# Binding an acidic, leucine-lined helix: an antibody design review

## The site and the starting antibody

The target is an anti-anti-sigma factor from Actinomycetes, a class of protein that helps control gene expression through partner switching. The site asks an antibody to do two jobs at once. It must cover greasy leucine and alanine side chains, and it must satisfy the acidic groups set among them, with positively charged arginines close by. Every structure below is a model, and every change in binding is a computed prediction, not an observation.

Target sequence: MASVSEPPSTPFEVHRDRVDPHTVHLVGELDLATRDLLAAALSEAARPGHDLVVDCSQLDFIDASGISVLVHAAGMLGEGRLRLTSLRPGPAELIDLLDLPATVPNLCRDGSTR

Starting antibody, heavy and light variable domains: VH: QVQLQQSDAELVKPGASVKISCKASGYTFADHSIHWAKQKPEQGLEWIGYISLKYDSIKYNEKFKGKATLTADKSSSTAYMQLNSLTSEDSAVYFCKRNLKDHWGQGTTLTVSS VL: DIQMTQSPASLSVSVGETVTITCRASENVEFFLAWYQQKQGKSPQLLVYAASTLADGVPSRFSGSGSGTQYSLKINSLQSEDFGSYYCQHGYRLPFTFGGGTRLEIK

Numbering runs sequentially along each chain. In the starting model, heavy Y50 and S57 hydrogen-bond to target E93, while heavy K54 forms a salt bridge with target D96. Heavy Y55 lies over target P89, A92, E93 and D96. On the light chain, E30 pairs with target R35, F32 and F96 cover target leucines, and Y49 and Y92 rest against target T103 and the A64–S65 stretch.

## Around target L97, L98 and D99

Against the target, the heavy K101M variant is predicted to perform far worse than the starting antibody, which remains the working design. K101 sits in the third heavy loop, where its side chain hydrogen-bonds to the backbone of target L98. Methionine is uncharged and cannot make that bond, a likely part of the loss. The model finds no settled placement for this variant, so its new contacts cannot be read.

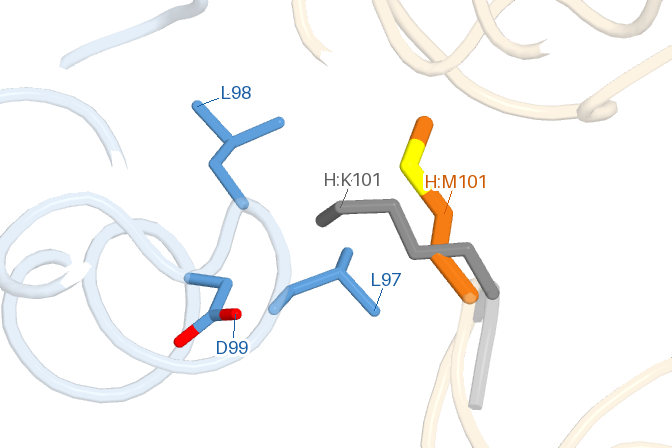
Heavy K101M, with the variant laid onto the earlier pose: old side chain gray, new one orange, and target L97, L98 and D99 blue. These views use one predicted model apiece and draw its polar contacts as dashes; some don't hold up in repeat predictions, and the text doesn't count them.

With light F96L in place, the binder plausibly binds the target worse, and the replacement is dropped. F96, in the third light loop, packs against target L97; L96 keeps no lasting contact with the target. Leucine is smaller and lacks the aromatic ring, which probably leaves L97 less well covered. Heavy Y55 also loses its hydrogen bond to the backbone of target A92.

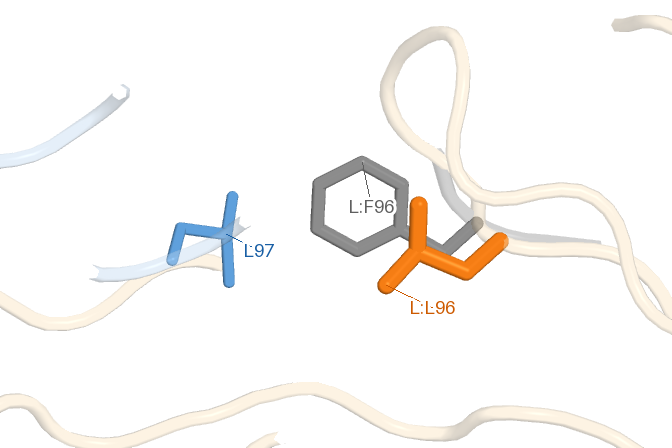
Light F96L beside target L97.

If the binder is given heavy L100G, it will likely bind the target better, so G100 enters the working design. L100, in the third heavy loop, only grazes target L97. With glycine there, the residue's own backbone hydrogen-bonds to target D99, perhaps because a bulky side chain no longer stands in the way. Light L94 also comes to pack on L97.

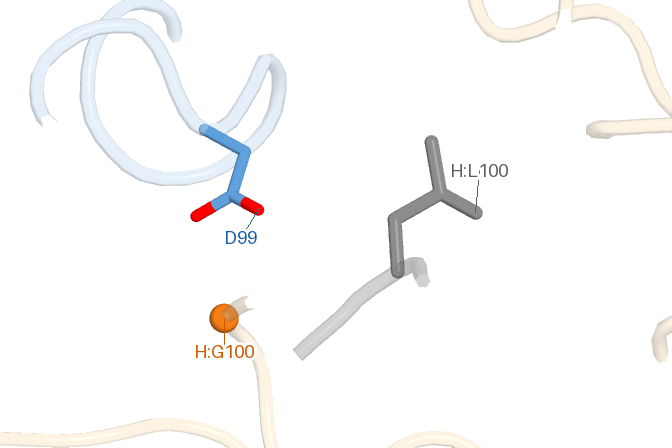
Heavy L100G near target D99, with the old binder laid onto the new pose.

## From target E93 to the first light loop

Against the target, the heavy S57N variant is predicted to perform far worse than the working design, which stays unchanged. S57, in the second heavy loop, hydrogen-bonds to target E93. N57 keeps that bond and adds packing against the same residue, so the contacts do not explain the drop.

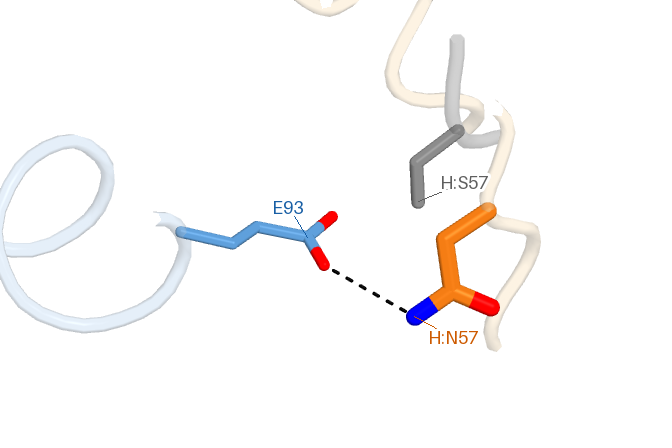
Heavy S57N beside target E93.

With light F31Q in place, the binder plausibly binds the target better, and Q31 is carried forward. F31, in the first light loop, packs on target V71, whereas Q31 holds no lasting contact. Neighboring light F32 also gives up its contact with target A64. Nothing in these contacts accounts for the gain; they show only that the model can do without the phenylalanine's hold on V71.

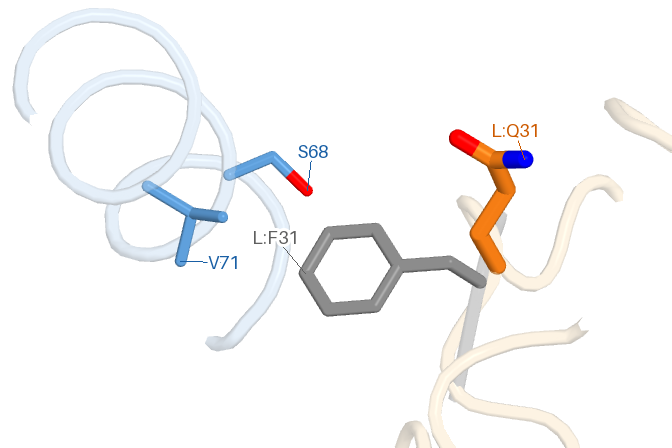
Light F31Q near target S68 and V71.

If the binder is given light F32V, it will likely bind the target far worse, so F32 stays. This first-loop phenylalanine packs on target L98. Valine is much smaller and has no ring, so it probably cannot fill the same space. The model does not settle on a placement for the variant.

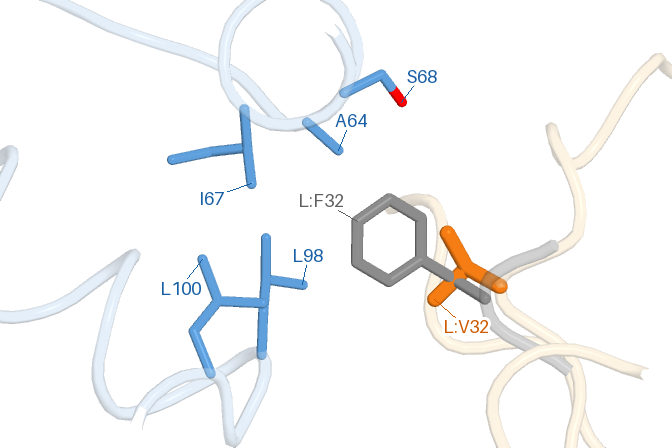
Light F32V, with the variant laid onto the earlier pose, near target A64, I67, S68, L98 and L100.

## Aromatic side chains across both chains

Against the target, the variant combining light F32L, Y49L and Y92T is predicted to perform far worse than the working design, and none of the three is kept. Before the change, F32 covers target L98, Y49 packs on target T103, and Y92 packs on target A64 and S65. All three replacements remove an aromatic ring, a plausible shared cause, but the model gives no dependable pose and the trio cannot be separated.

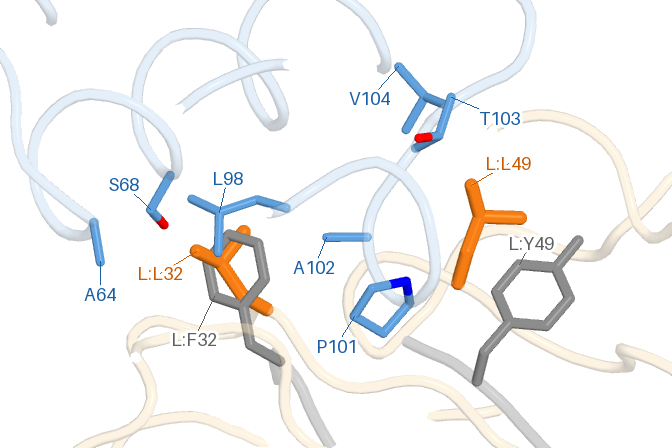
Light F32L and Y49L near target A64, S68, L98, P101, A102, T103 and V104.

With heavy Y50F, heavy S57D and light F32Y in place together, the binder plausibly binds the target far worse, and the working design is retained. Y50 and S57 both hydrogen-bond to target E93, Y50 also packs on target L97, and F32 packs on target L98. D57 would bring a negative charge toward the negative E93, which may be part of the trouble. With no reliable pose, the share of each replacement stays unknown.

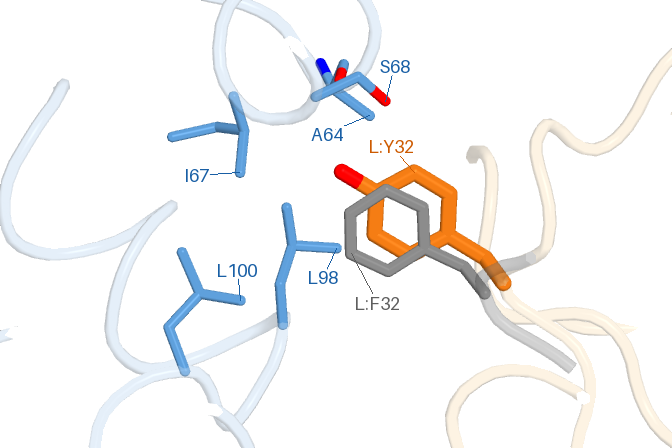
Light F32Y, with the variant laid onto the earlier pose, near target A64, I67, S68, L98 and L100.

If the binder is given light F96W, it will likely bind the target worse, so F96 remains for now. W96 still packs on target L97, and heavy Y50 gains packing on target E93. Against that, heavy G100 loses its backbone hydrogen bond to target D99, and light E30 no longer packs on target S68. Those losses may outweigh the retained aromatic contact.

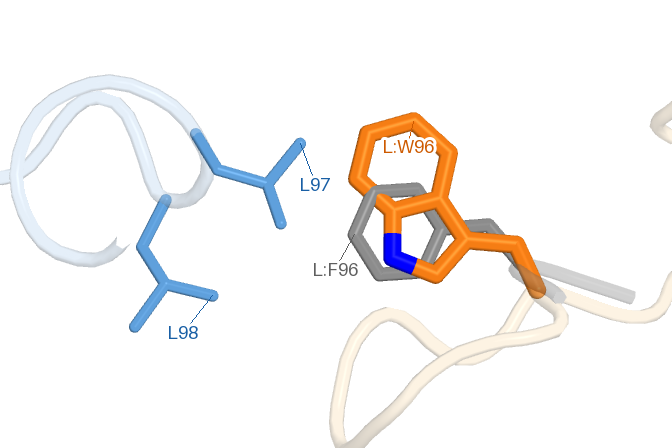
Light F96W beside target L97 and L98.

Against the target, the variant combining heavy H32K, light G91L and light F96W is predicted to perform better than the working design, and all three replacements are adopted. H32, in the first heavy loop, has no lasting contact; K32 comes just within reach of target D99. L91, like G91 before it, only brushes target L98, and W96 packs on target L97 as F96 does.

The G100 and E30 contacts are lost here too, along with light L94's packing on L97. In return, the side chain of heavy N99 hydrogen-bonds to the backbones of target D96 and L97, and heavy Y55 packs on target P89. These new bonds may offset the losses. Since F96W alone is predicted to be worse, the benefit depends on its companions, though which one matters is not isolated.

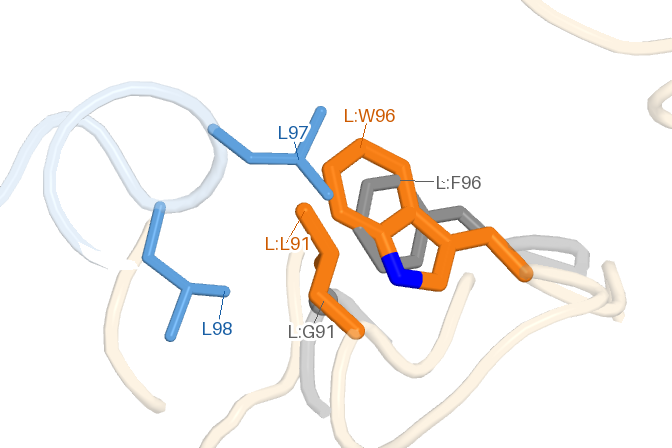
Light F96W and G91L near target L97 and L98.

## Heavy Y50 and the target's T103 side

With heavy Y50I in place, the binder plausibly binds the target worse, and Y50 is kept. The tyrosine, in the second heavy loop, hydrogen-bonds to target E93 and packs on target L97. Isoleucine cannot form that side-chain bond, and it makes only slight contact with L97. Heavy K59 picks up a salt bridge with E93, but this apparently does not make up the difference.

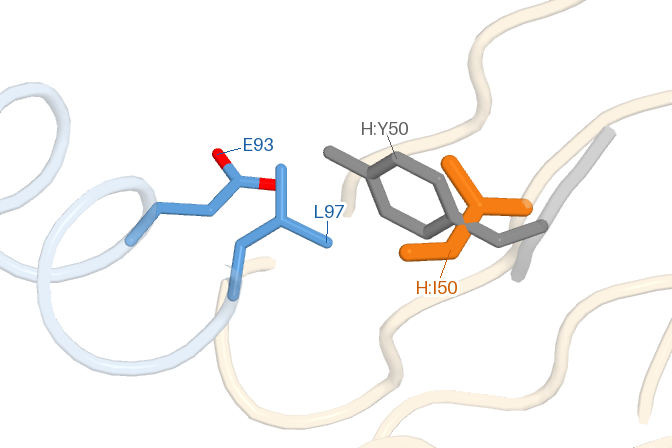
Heavy Y50I near target E93 and L97.

If the binder is given heavy S33N, heavy G100S and light Y49W together, it will likely bind the target worse, so all three are set aside. N33 touches target L97 as lightly as S33 does, while S100 loses G100's slight contact with target D99. W49 keeps the packing on target T103, adds a hydrogen bond to it and reaches target L98. The added light-chain contacts do not explain a weaker prediction, and no single replacement can be blamed.

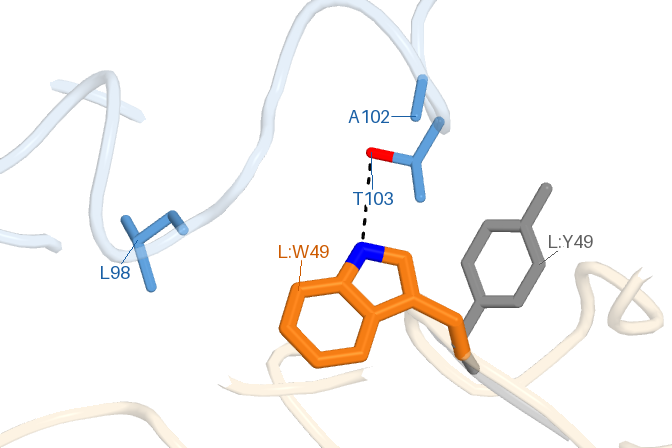
Light Y49W near target L98, A102 and T103.

Against the target, the variant combining heavy H35V, heavy K101N and light F32L is predicted to perform far worse than the working design, which carries on unaltered. V35 loses a faint contact with target L97, and N101 loses K101's packing on target A102. L32 still covers target A64 and I67 but no longer packs on target L98, as might be expected of a smaller side chain. Light Y49 gains a hydrogen bond to the backbone of target T103, and light L91 packs on L98, while light E30 loses its hydrogen bond to target S68. The three replacements' effects remain entangled.

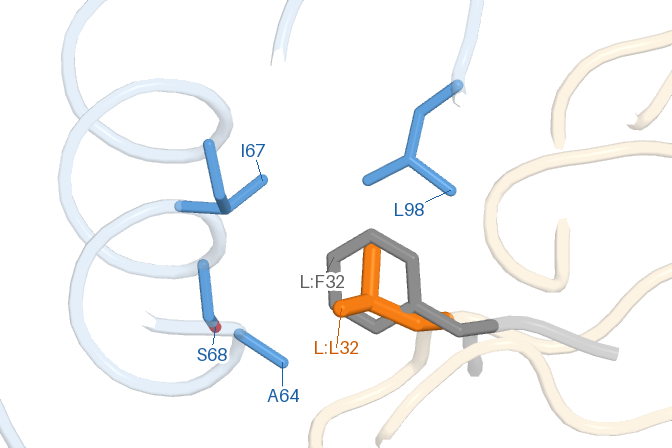
Light F32L near target A64, I67, S68 and L98.

With light Y49H in place, the binder plausibly binds the target about the same, and Y49 is retained. Both side chains pack on target T103. Histidine is also an aromatic ring, which may be why the exchange costs so little.

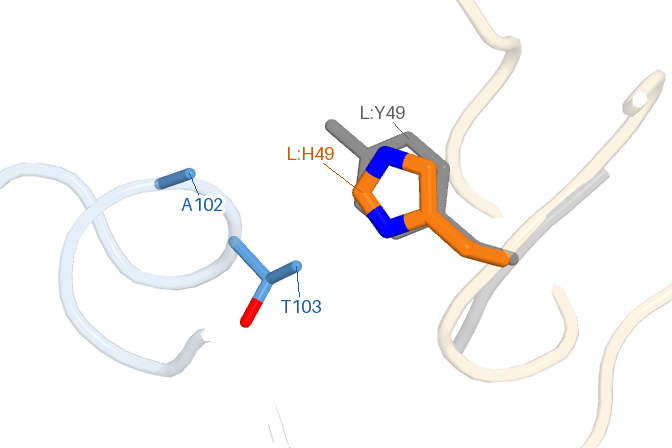
Light Y49H near target A102 and T103.

If the binder is given heavy K101R, light Y49W and light Y92Q together, it will likely bind the target about equally well, so the working design is left as it is. R101 keeps the positive charge and lightly touches target D99 and A102. W49 packs on target L98, D99 and T103 and hydrogen-bonds to the backbone of L98. Q92 keeps Y92's contact with target A64 but not S65, which light E30 now covers. Gains and losses may roughly cancel.

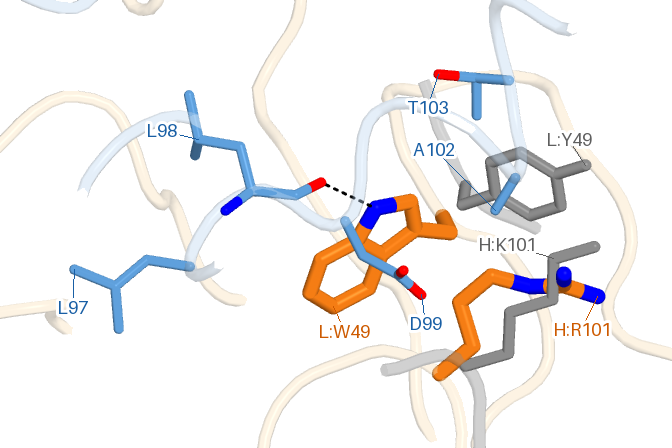
Light Y49W and heavy K101R near target L97, L98, D99, A102 and T103.

## Polar contacts at target E93

Against the target, the heavy S57A variant is predicted to perform far worse than the working design, so S57 stays. Alanine cannot make serine's side-chain hydrogen bond to target E93 and only grazes that residue. Losing the bond is a likely reason.

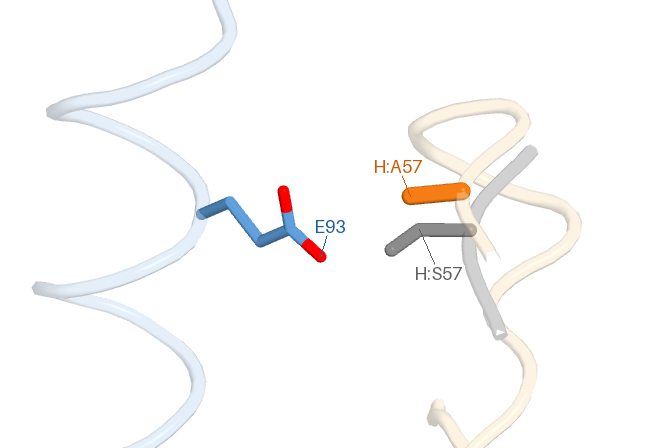
Heavy S57A beside target E93.

With heavy Y50R, heavy S57D and light Y49F in place together, the binder plausibly binds the target far worse, and none is adopted. Y50 and S57 lose their modelled bonds to target E93, and D57 again sets like charge near it, a possible cause. There is no dependable pose from which to apportion the damage, or to judge F49 against target T103.

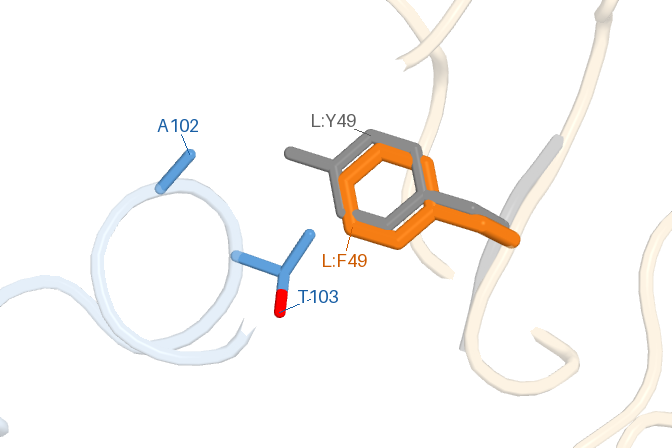
Light Y49F, with the variant laid onto the earlier pose, near target A102 and T103.

## The resulting antibody

The overall best design carries heavy H32K and L100G with light F31Q, G91L and F96W. It is predicted to bind far better than the starting antibody.

Best design, heavy and light variable domains: VH: QVQLQQSDAELVKPGASVKISCKASGYTFADKSIHWAKQKPEQGLEWIGYISLKYDSIKYNEKFKGKATLTADKSSSTAYMQLNSLTSEDSAVYFCKRNGKDHWGQGTTLTVSS VL: DIQMTQSPASLSVSVGETVTITCRASENVEQFLAWYQQKQGKSPQLLVYAASTLADGVPSRFSGSGSGTQYSLKINSLQSEDFGSYYCQHLYRLPWTFGGGTRLEIK

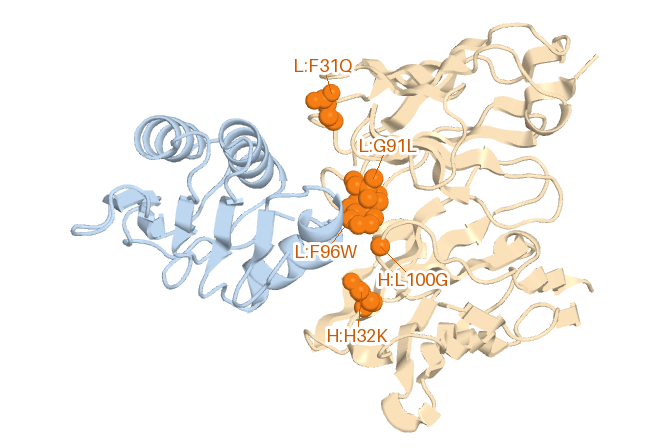
The whole complex, target pale blue and binder pale orange, with side chains that differ from the start shown as orange spheres.

## What this target wants from a binder

At target E93, the predictions favor heavy S57 and Y50. Alanine and asparagine at 57 are each far worse alone, so a hydrogen bond there seems useful but not sufficient; aspartate appears only in failing combinations. At 50, isoleucine alone is worse, which favors a side chain that both bonds to E93 and covers target L97.

For the leucines, the predictions favor phenylalanine at light 32: valine alone is far worse, and leucine and tyrosine appear only in far worse combinations. Light 96 favors an aromatic ring, with tryptophan helpful only alongside heavy K32 and light L91. Heavy 100 favors glycine over leucine.

Heavy 101 favors a positive charge: methionine is far worse, while arginine is tolerated in a combination. Light 49 is more forgiving, since histidine matches tyrosine, and light 31 does not need its phenylalanine. Heavy K54 against target D96, heavy Y55 over the helix and light E30 against target R35 persist in the best model. None has been varied, so keeping them is a sensible default rather than a tested rule.